# Recognizing a Rhizobium DUF6950 protein with a minibinder

A tyrosine on a β-strand is the landmark of this site, with a loop serine beside it and helices bearing arginine, isoleucine and glutamate nearby. It belongs to the target, a DUF6950 family protein from an unclassified Rhizobium, whose sequence here may represent a single domain. The binder is a 78-residue miniprotein. All structures and binding outcomes here are computational predictions, not measurements.

Target sequence: MGGSIVSRAGWPDDWRSRLIRFLESRERAGFEWGSRDCFLMVADAVMAMTDRDPAAELRGRYRTETGAARMLRSAGCADMRDAALILFRAIDVVDATCGTIGLIEQDGRWSLGIFCGSYFYVQSSLGLGILPRSAAALAFEVI

Starting binder: PEARYVLEIKAWNRSTGTFEPPTEDHPDYPVLRALQDRASAQVLTAEEALDRIDRIERRMRKGTGDYGFGVAPVRLRQ

Folding the sequences together gives this model.
């Protein structure tokens, strides 16, 4: 039957392949504030899927943990959970599918990740970590 | 042409916190082996692979809890 016209209007027809190839390209790309952190990894995934950059106004404007924290506070956010609630529409985690964004709490810090297949992908120091879908506490639809 | 994929099954290892290829030691190995055999026999596009995984995940979650394994597309080199 017809595809969903509400949740993915305007996305490239091959967005799934774009997401898979993006994740493959980042498998061993280590963590770096301001380029390959948990927020920008997800922003890059969204850009690959949609050709829109949700980080367009922030990209290139911080390069350190302190700089990232300053950017969050200037946006009125205490952490990445606050930011995700502003940027995306919350959905039930059981409804998460390929391309859904998620949040995990690790070591007292909220981090963004992205669902694809059975896995929840998060940026780690050595590359993308893969976790079970149950690791995500919250999920969000990309709009 | 379009990239082609098969589905790969990995088992969750709680000791290491990673997904790994299933081994004969795994309590669910016969089921995982059967799933892997079916998955390897079917060549899929990216869309077909991800749609199939989504259906598998929804069916498995209707049961209970964490299944102890994951499914992901692997690109065929050819």
């Amino acid at each position: 039957m017809g595809g969903s016209i509400v949740s993915r209007a305007g996305w490239p027809d091959d967005w799934r392949s774009r997401l898979i190839r993006f994740l493959e390209s980042r498998e061993r790309a280590g963590f770096e504030w301001g380029s390959r952190d948990c927020f920008l990894m997800v922003a890059d995934a969204v850009m690959a899927m949609t050709d829109r950059d949700p980080a367009a106004e922030l990209r290139g404007r911080y390069r350190t943990e302190t700089g990232a924290a300053r950017m969050l506070r200037s946006a009125g956010c205490a952490d990445m959970r606050d930011a995700a609630l502003i940027l995306f529409r919350a959905i039930d985690v059981v409804d998460a599918t390929c391309g859904t964004i998620g949040l995990i709490e690790q070591d007292g810090r909220w981090s963004l990740g992205i669902f694809c297949g059975s896995y929840f992908y998060v940026q780690s120091s050595l590359g993308l970590g893969i976790l079970p879908r149950s690791a995500a506490a919250l999920a969000f639809e990309v709009i | 042409p379009e990239a082609r994929y098969v589905l790969e099954i990995k088992a969750w290892n709680r000791s290491t916190g990673t997904f790994e290829p299933p081994t004969e030691d795994h309590p669910d190995y016969p089921v995982l082996r059967a799933l892997q055999d079916r998955a390897s026999a079917q060549v899929l596009t990216a869309e077909e692979a991800l749609d199939r995984i989504d259906r598998i995940e929804r069916r498995m979650r209707k049961g209970t809890g964490d299944y102890g394994f994951g499914v992901a597309p692997v690109r065929l080199r050819q």

The binder meets the site with its second helix and three strands. Its third strand forms a backbone hydrogen bond from Val71 to the target's Ser118, next to the landmark Tyr119. All mutations are in the binder, and each variant is built from and compared with the running best, initially the starting design.

## 1. A72L

Ala72, on the binder's third strand, rests against the target's Tyr119. With leucine in its place, the variant ranks lower and is set aside.

No reliable bound arrangement emerges, so the leucine's contacts are unknown. One plausible reading is that a methyl group fits where the strand runs close to the tyrosine, while a branched side chain crowds it.

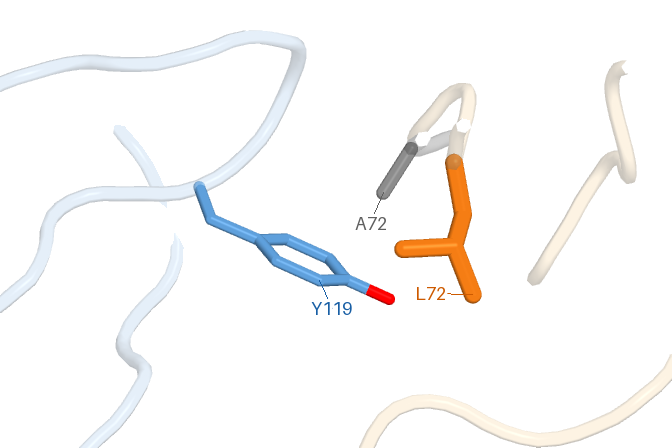
A72L beside the target's Tyr119, with the old side chain gray, the new one orange and target residues blue, as in all the close-ups. These views use one predicted model apiece and draw its polar contacts as dashes; some don't hold up in repeat predictions, and the text doesn't count them.

## 2. A46K + D51Q

Both positions lie on the binder's second helix, where Ala46 packs against the target's Ser17 and Asp51 just grazes its Arg16. The modelled interaction gets much weaker, and the starting design stays.

The complex cannot be placed with confidence. Lysine may bring too much length and positive charge near Arg16, but its effect cannot be separated from the glutamine's.

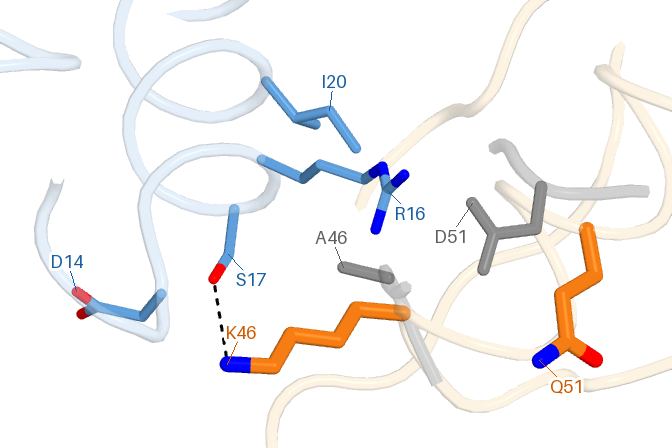
A46K + D51Q near the target's Asp14, Arg16, Ser17 and Ile20.

## 3. F19Q + E47K

Phe19, on the binder's second strand, covers the target's Tyr119, Ile130 and Pro132, while the helical Glu47 lies against the target's Arg16. This variant scores far below the running best and is dropped.

Its binding geometry is uncertain, and either mutation could be responsible. Glutamine offers a polar amide to a largely nonpolar patch, and lysine replaces a negative charge with a positive one beside an arginine.

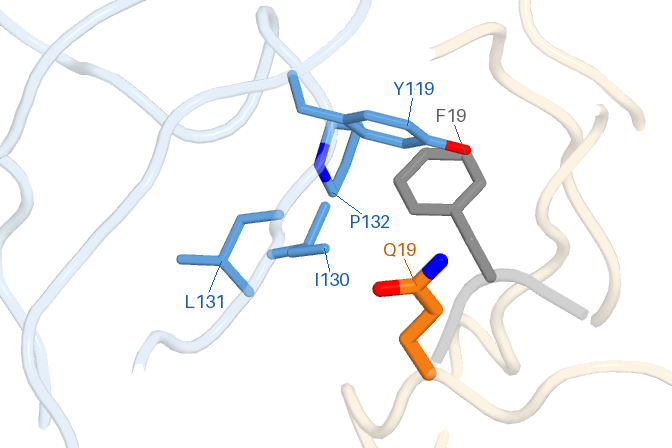
F19Q with the target's Tyr119, Ile130, Leu131 and Pro132.

## 4. F19L + R75L

Leucine replaces both Phe19, over the Tyr119 patch, and Arg75, on the binder's third strand. That arginine forms a salt bridge with the target's Glu24 and sits near its like-charged Arg21. The pair ranks much lower, so neither is kept.

No dependable pose is found. Leucine preserves nonpolar character at position 19 but lacks a flat ring, and at position 75 it cannot pair with Glu24. Either loss might outweigh any relief of repulsion from Arg21.

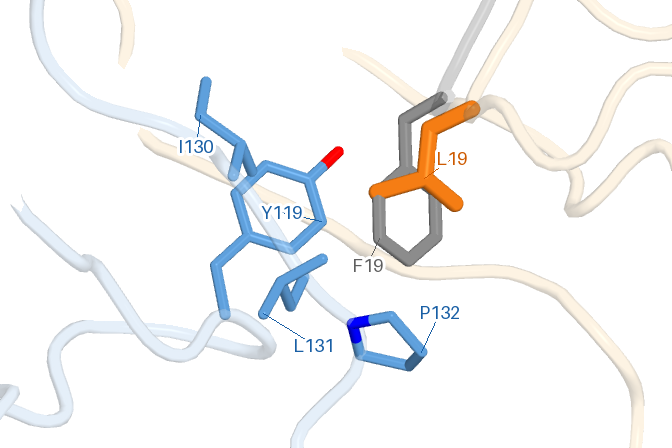
F19L facing the target's Tyr119, Ile130, Leu131 and Pro132.

## 5. W12Y + F19V

Trp12, on the binder's first strand, leans on the target's Pro132, which binder Phe19 touches along with Tyr119 and Ile130. With tyrosine and valine at these positions, the modelled interaction is far weaker, and the running best is unchanged.

The binder's placement is unresolved. Aromatic faces pack well on proline rings, and both replacements offer less surface. The large losses with glutamine, leucine and valine suggest that Phe19 matters, although each came with a second mutation.

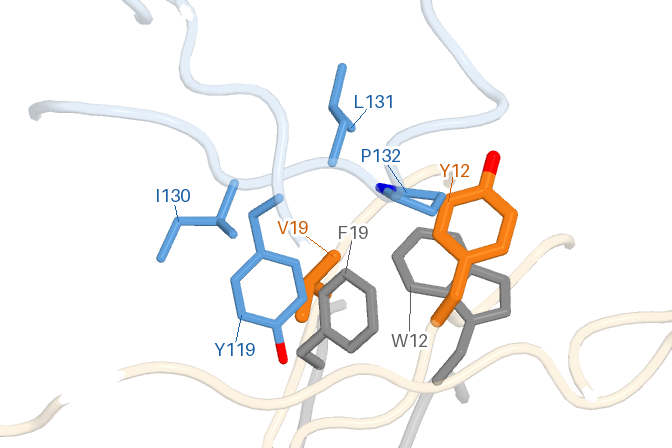
W12Y + F19V around the target's Tyr119, Ile130, Leu131 and Pro132.

## 6. R61M + G70D

The binder's helical Arg61 sits near another positive residue, the target's Arg133. Gly70, on the third strand, brushes the target's Ser118 and Tyr119. The variant falls far below the running best and is discarded.

There is no trustworthy pose to inspect. Methionine removes a possible repulsion, but aspartate may force a charged group into tight quarters beside the paired backbones. The individual contributions remain unknown.

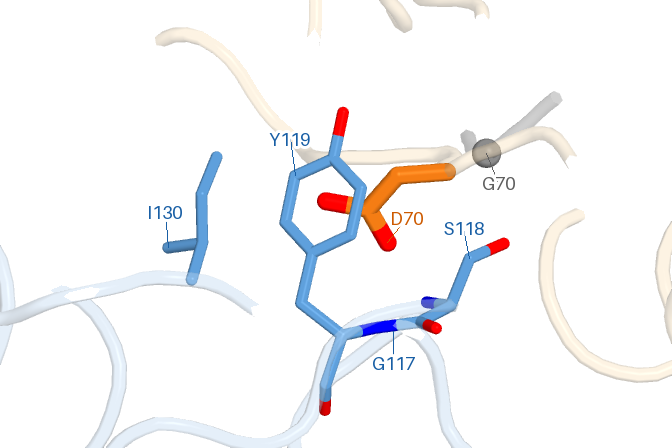
G70D, with the variant laid onto the earlier design's pose, near the target's Gly117, Ser118, Tyr119 and Ile130.

## 7. A46L + A72L

Two binder alanines become leucines: Ala46, against the target's Ser17, and Ala72, against its Tyr119. The result ranks lower and is not carried forward.

The bound orientation is again uncertain. A72L lowers the ranking on its own, so it could account for this result. Leu46 does not rescue it, and little more can be inferred about that position.

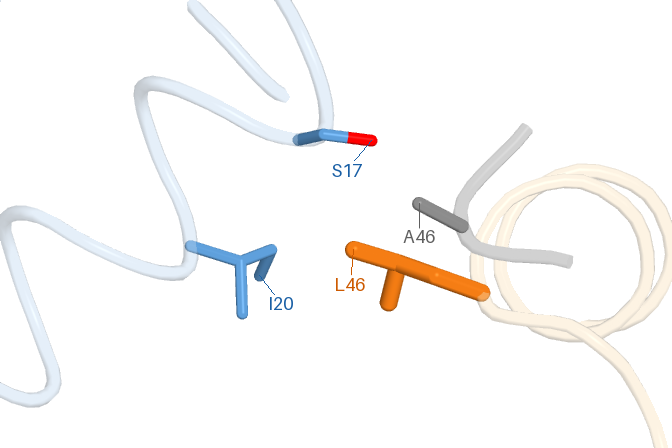
A46L next to the target's Ser17 and Ile20.

## 8. D51R

Asp51, on the binder's second helix, makes only glancing contact with the target's Arg16. Arginine here scores far above the starting design, and the variant becomes the running best.

Arg51 packs against Arg16 despite their like charges. Hydrogen bonds also appear elsewhere: binder Tyr5 to the target's Glu24, binder Glu47 to the Arg16 backbone, and binder Asp54 to the backbone of the target's Cys98. Arginines have long aliphatic stems and flat ends that can lie against one another, and nearby Glu47 may offset the charge. The gain probably reflects better seating of the whole interface, which charge alone would not predict.

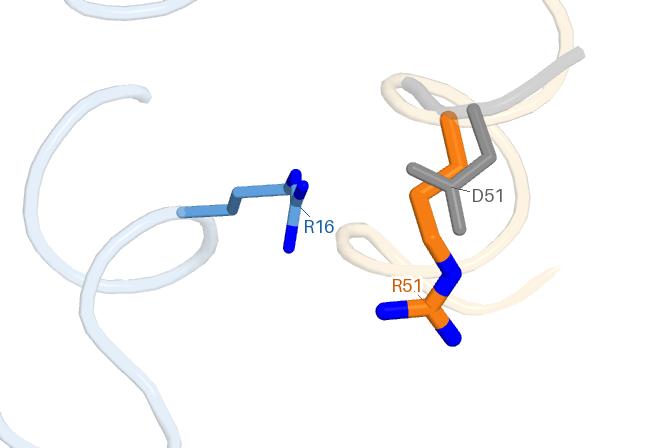
D51R alongside the target's Arg16.

## 9. E47W + I53Y

In the running best, binder Glu47 packs on and forms a salt bridge with the target's Arg16, and hydrogen bonds to the backbone of Arg16 and Ser17. Ile53, on the same helix, lies against the target's Gly117 and Ser118. Two aromatic replacements leave the modelled interaction much weaker, and both are rejected.

No convincing complex results. Tryptophan cannot reproduce the carboxylate's interactions, and tyrosine may be too large for a close approach to a glycine. Either could displace the helix.

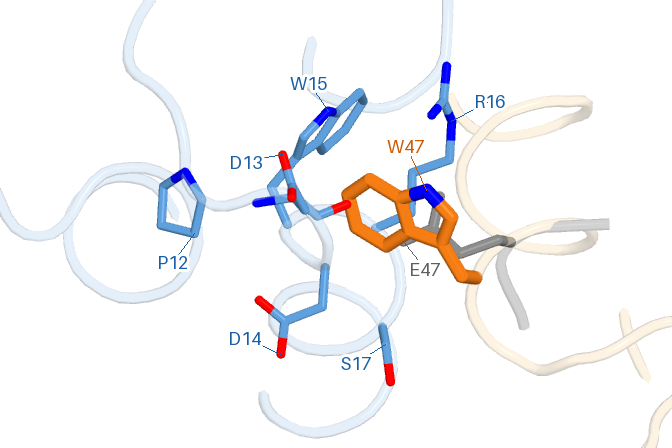
E47W, with the variant laid onto the earlier design's pose, by the target's Asp13, Asp14, Trp15, Arg16 and Ser17.

## 10. R59I

Arg59 belongs to the binder's second helix and has no persistent contact with the target. The isoleucine variant ranks lower, so arginine stays.

Ile59 makes no lasting contact either, and the interface does not explain the result. An effect within the binder is possible, since β-branched isoleucine generally suits helices less well than arginine does.

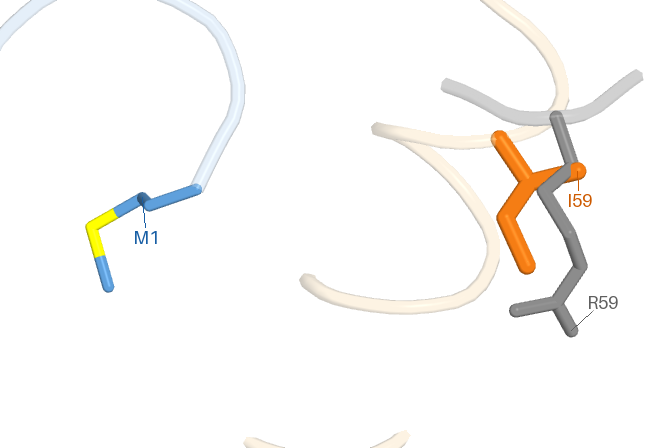
R59I with the target's Met1.

## 11. E47L + E57I

Binder Glu47 pairs with the target's Arg16 and bonds to the neighboring backbone. Farther along the helix, Glu57 hydrogen bonds to the target's Ser118, forms a salt bridge with its Arg133 and packs on both. This variant scores far below the running best and is abandoned.

The prediction settles on no reliable pose. Nonpolar side chains can supply neither the salt bridges nor the hydrogen bonds, so the helix probably loses anchoring, though the cost at each position is unknown.

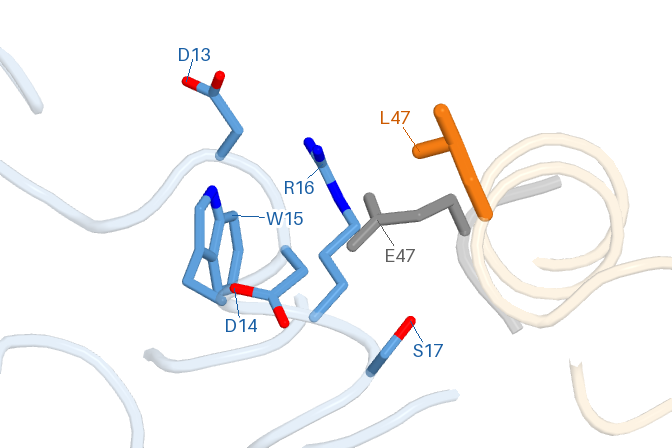
E47L near the target's Asp13, Asp14, Trp15, Arg16 and Ser17.

## 12. Y67P

Tyr67 sits in the binder loop before the third strand, without steady contact with the target. With proline there, the modelled interaction gets weaker, and tyrosine is retained.

Pro67 likewise stays clear of the target, while binder Tyr5 gains packing on the target's Glu24. These contacts do not account for the decline. Proline may restrict the loop in a way that suits the following strand less well.

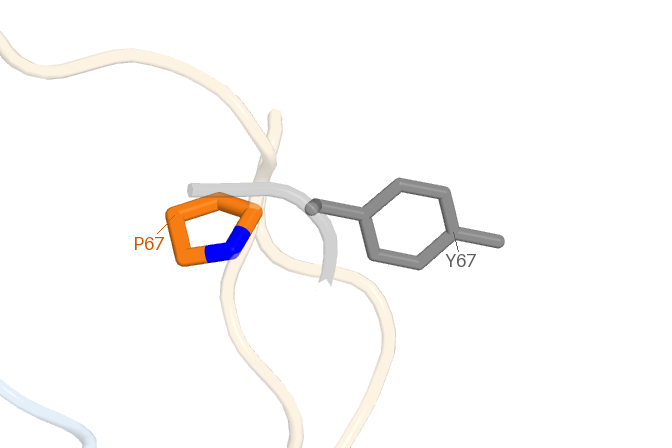
Y67P, with no target residue close enough to be drawn.

## 13. L50R + E57A

Leu50, on the binder's second helix, nestles among the target's Arg16, Ile20, Cys98 and Cys116. Binder Glu57 engages the target's Ser118 and Arg133. Arginine and alanine together rank far lower, leaving the running best in place.

The pose is too uncertain to assign new contacts. Arginine would probably bury a charge in a mostly nonpolar hollow, and alanine gives up both polar interactions at position 57. Either would be a plausible cause.

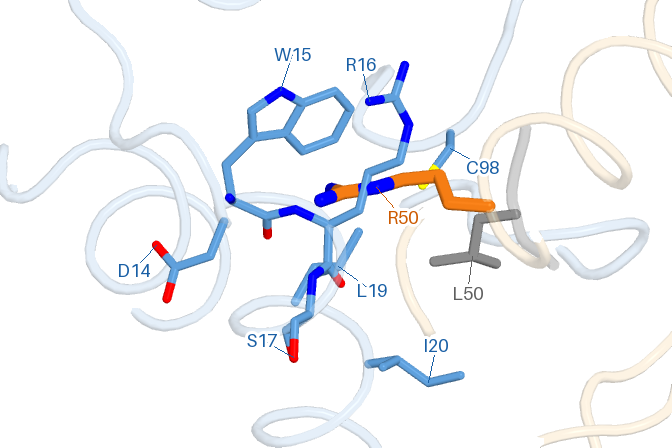
L50R, with the variant laid onto the earlier design's pose, among the target's Arg16, Leu19, Ile20 and Cys98.

## 14. I53V + G70A

The binder's helical Ile53 packs on the target's Gly117 and Ser118, and Gly70, on the third strand, skims Ser118. The variant scores above the running best and takes its place.

Val53 keeps the isoleucine's partners, and Ala70 now packs on the target's Tyr119. Binder Glu57 loses its packing on Arg133 but keeps the salt bridge. An added methyl group may fill a small gap beside the tyrosine, and valine may let the helix sit more comfortably. The credit belongs to the pair.

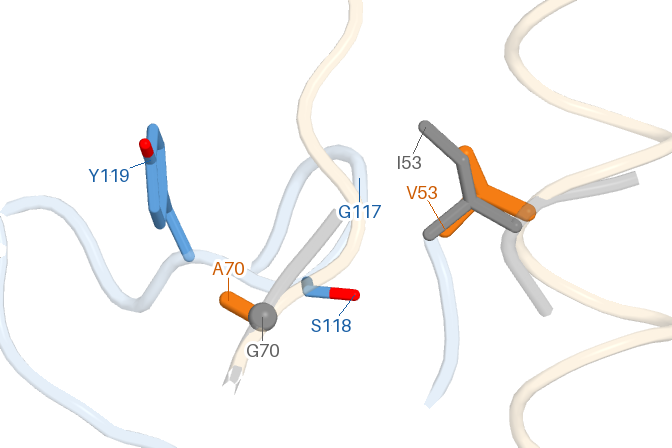
I53V + G70A against the target's Gly117, Ser118 and Tyr119.

## 15. E57D + F69N

Binder Glu57 packs on and hydrogen bonds to the target's Ser118 and pairs with its Arg133. Phe69, in the loop before the third strand, has no stable target contact. The modelled interaction gets stronger, making this the running best.

Asp57 preserves the glutamate's interactions, and Asn69 lightly touches Ser118. Binder Asp54 gains packing on the target's Cys98, while Val53 loses its contact with Ser118. The shorter acid may hold the same partners with less flexibility, or asparagine may suit the loop better. Neither mutation is tested alone.

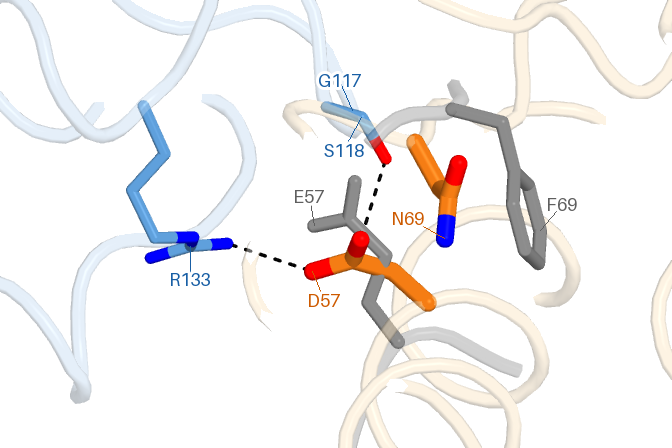
E57D + F69N around the target's Gly117, Ser118 and Arg133.

## 16. R61K

By this stage, the binder's helical Arg61 hydrogen bonds to the backbone of the target's Val94 and packs on the like-charged Arg133. Lysine ranks lower and is not adopted.

Lys61 retains these contacts, but binder Asp54 loses its packing on the target's Cys98. The contacts explain the result only in part. Arginine's broad, flat end may steady the helix against Arg133 better than lysine's compact ammonium group.

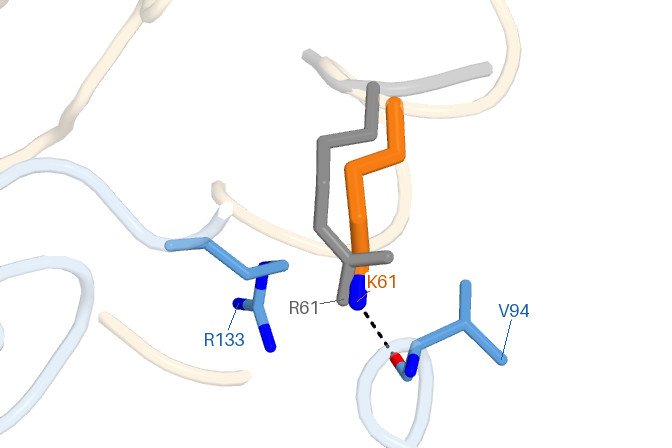
R61K beside the target's Val94 and Arg133.

## The resulting design

The best design overall is variant 15, carrying D51R + I53V + E57D + F69N + G70A. It ranks far higher than the start, and its interface is predicted with confidence.

Final binder: PEARYVLEIKAWNRSTGTFEPPTEDHPDYPVLRALQDRASAQVLTAEEALRRVDRIDRRMRKGTGDYGNAVAPVRLRQ

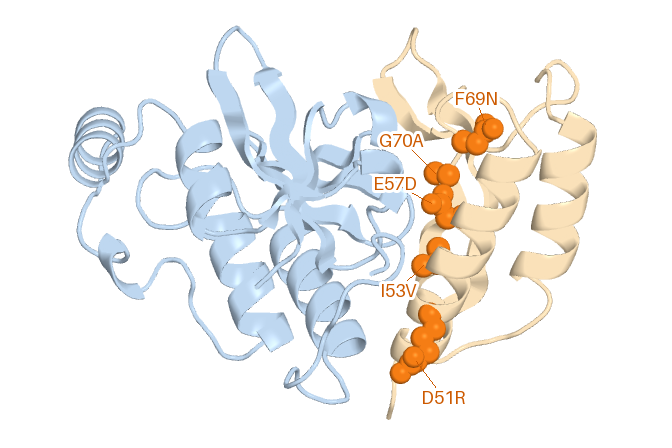
The whole final complex, with the target pale blue, the binder pale orange and the side chains that differ from the start as orange spheres.

## What this target wants

Around the target's Tyr119, the predictions favor an aromatic cover and a close-lying strand. Binder Phe19 spans Tyr119, Ile130, Leu131 and Pro132, with Trp12 also on the proline. Alanines at 70 and 72 meet the tyrosine, flanking the backbone bond from Val71 to Ser118.

Along the binder's helix, they favor compact nonpolar residues among charged ones. Ala46 meets the target's Ser17, Leu50 fills the hollow by Ile20, Cys98 and Cys116, and Val53 sits on Gly117. Acids at 47 and 57 pair with the target's Arg16 and Arg133, and Asp54 bonds to the Cys98 backbone. Binder arginines at 51 and 61 pack on those same target arginines, so like charge is no reason in itself to reject a contact. Elsewhere, binder Tyr5 and Pro73 cover the target's Ile20, while Tyr5 and Arg75 engage Glu24.

Single mutations argue against leucine at 72 and lysine at 61, and against isoleucine at 59 and proline at 67 even though those two lie outside the interface. Less certainly, because the evidence comes from paired mutations, the predictions disfavor replacing Phe19, removing the acids at 47 and 57, placing charge at 46, 50 or 70, and putting a bulky ring at 53.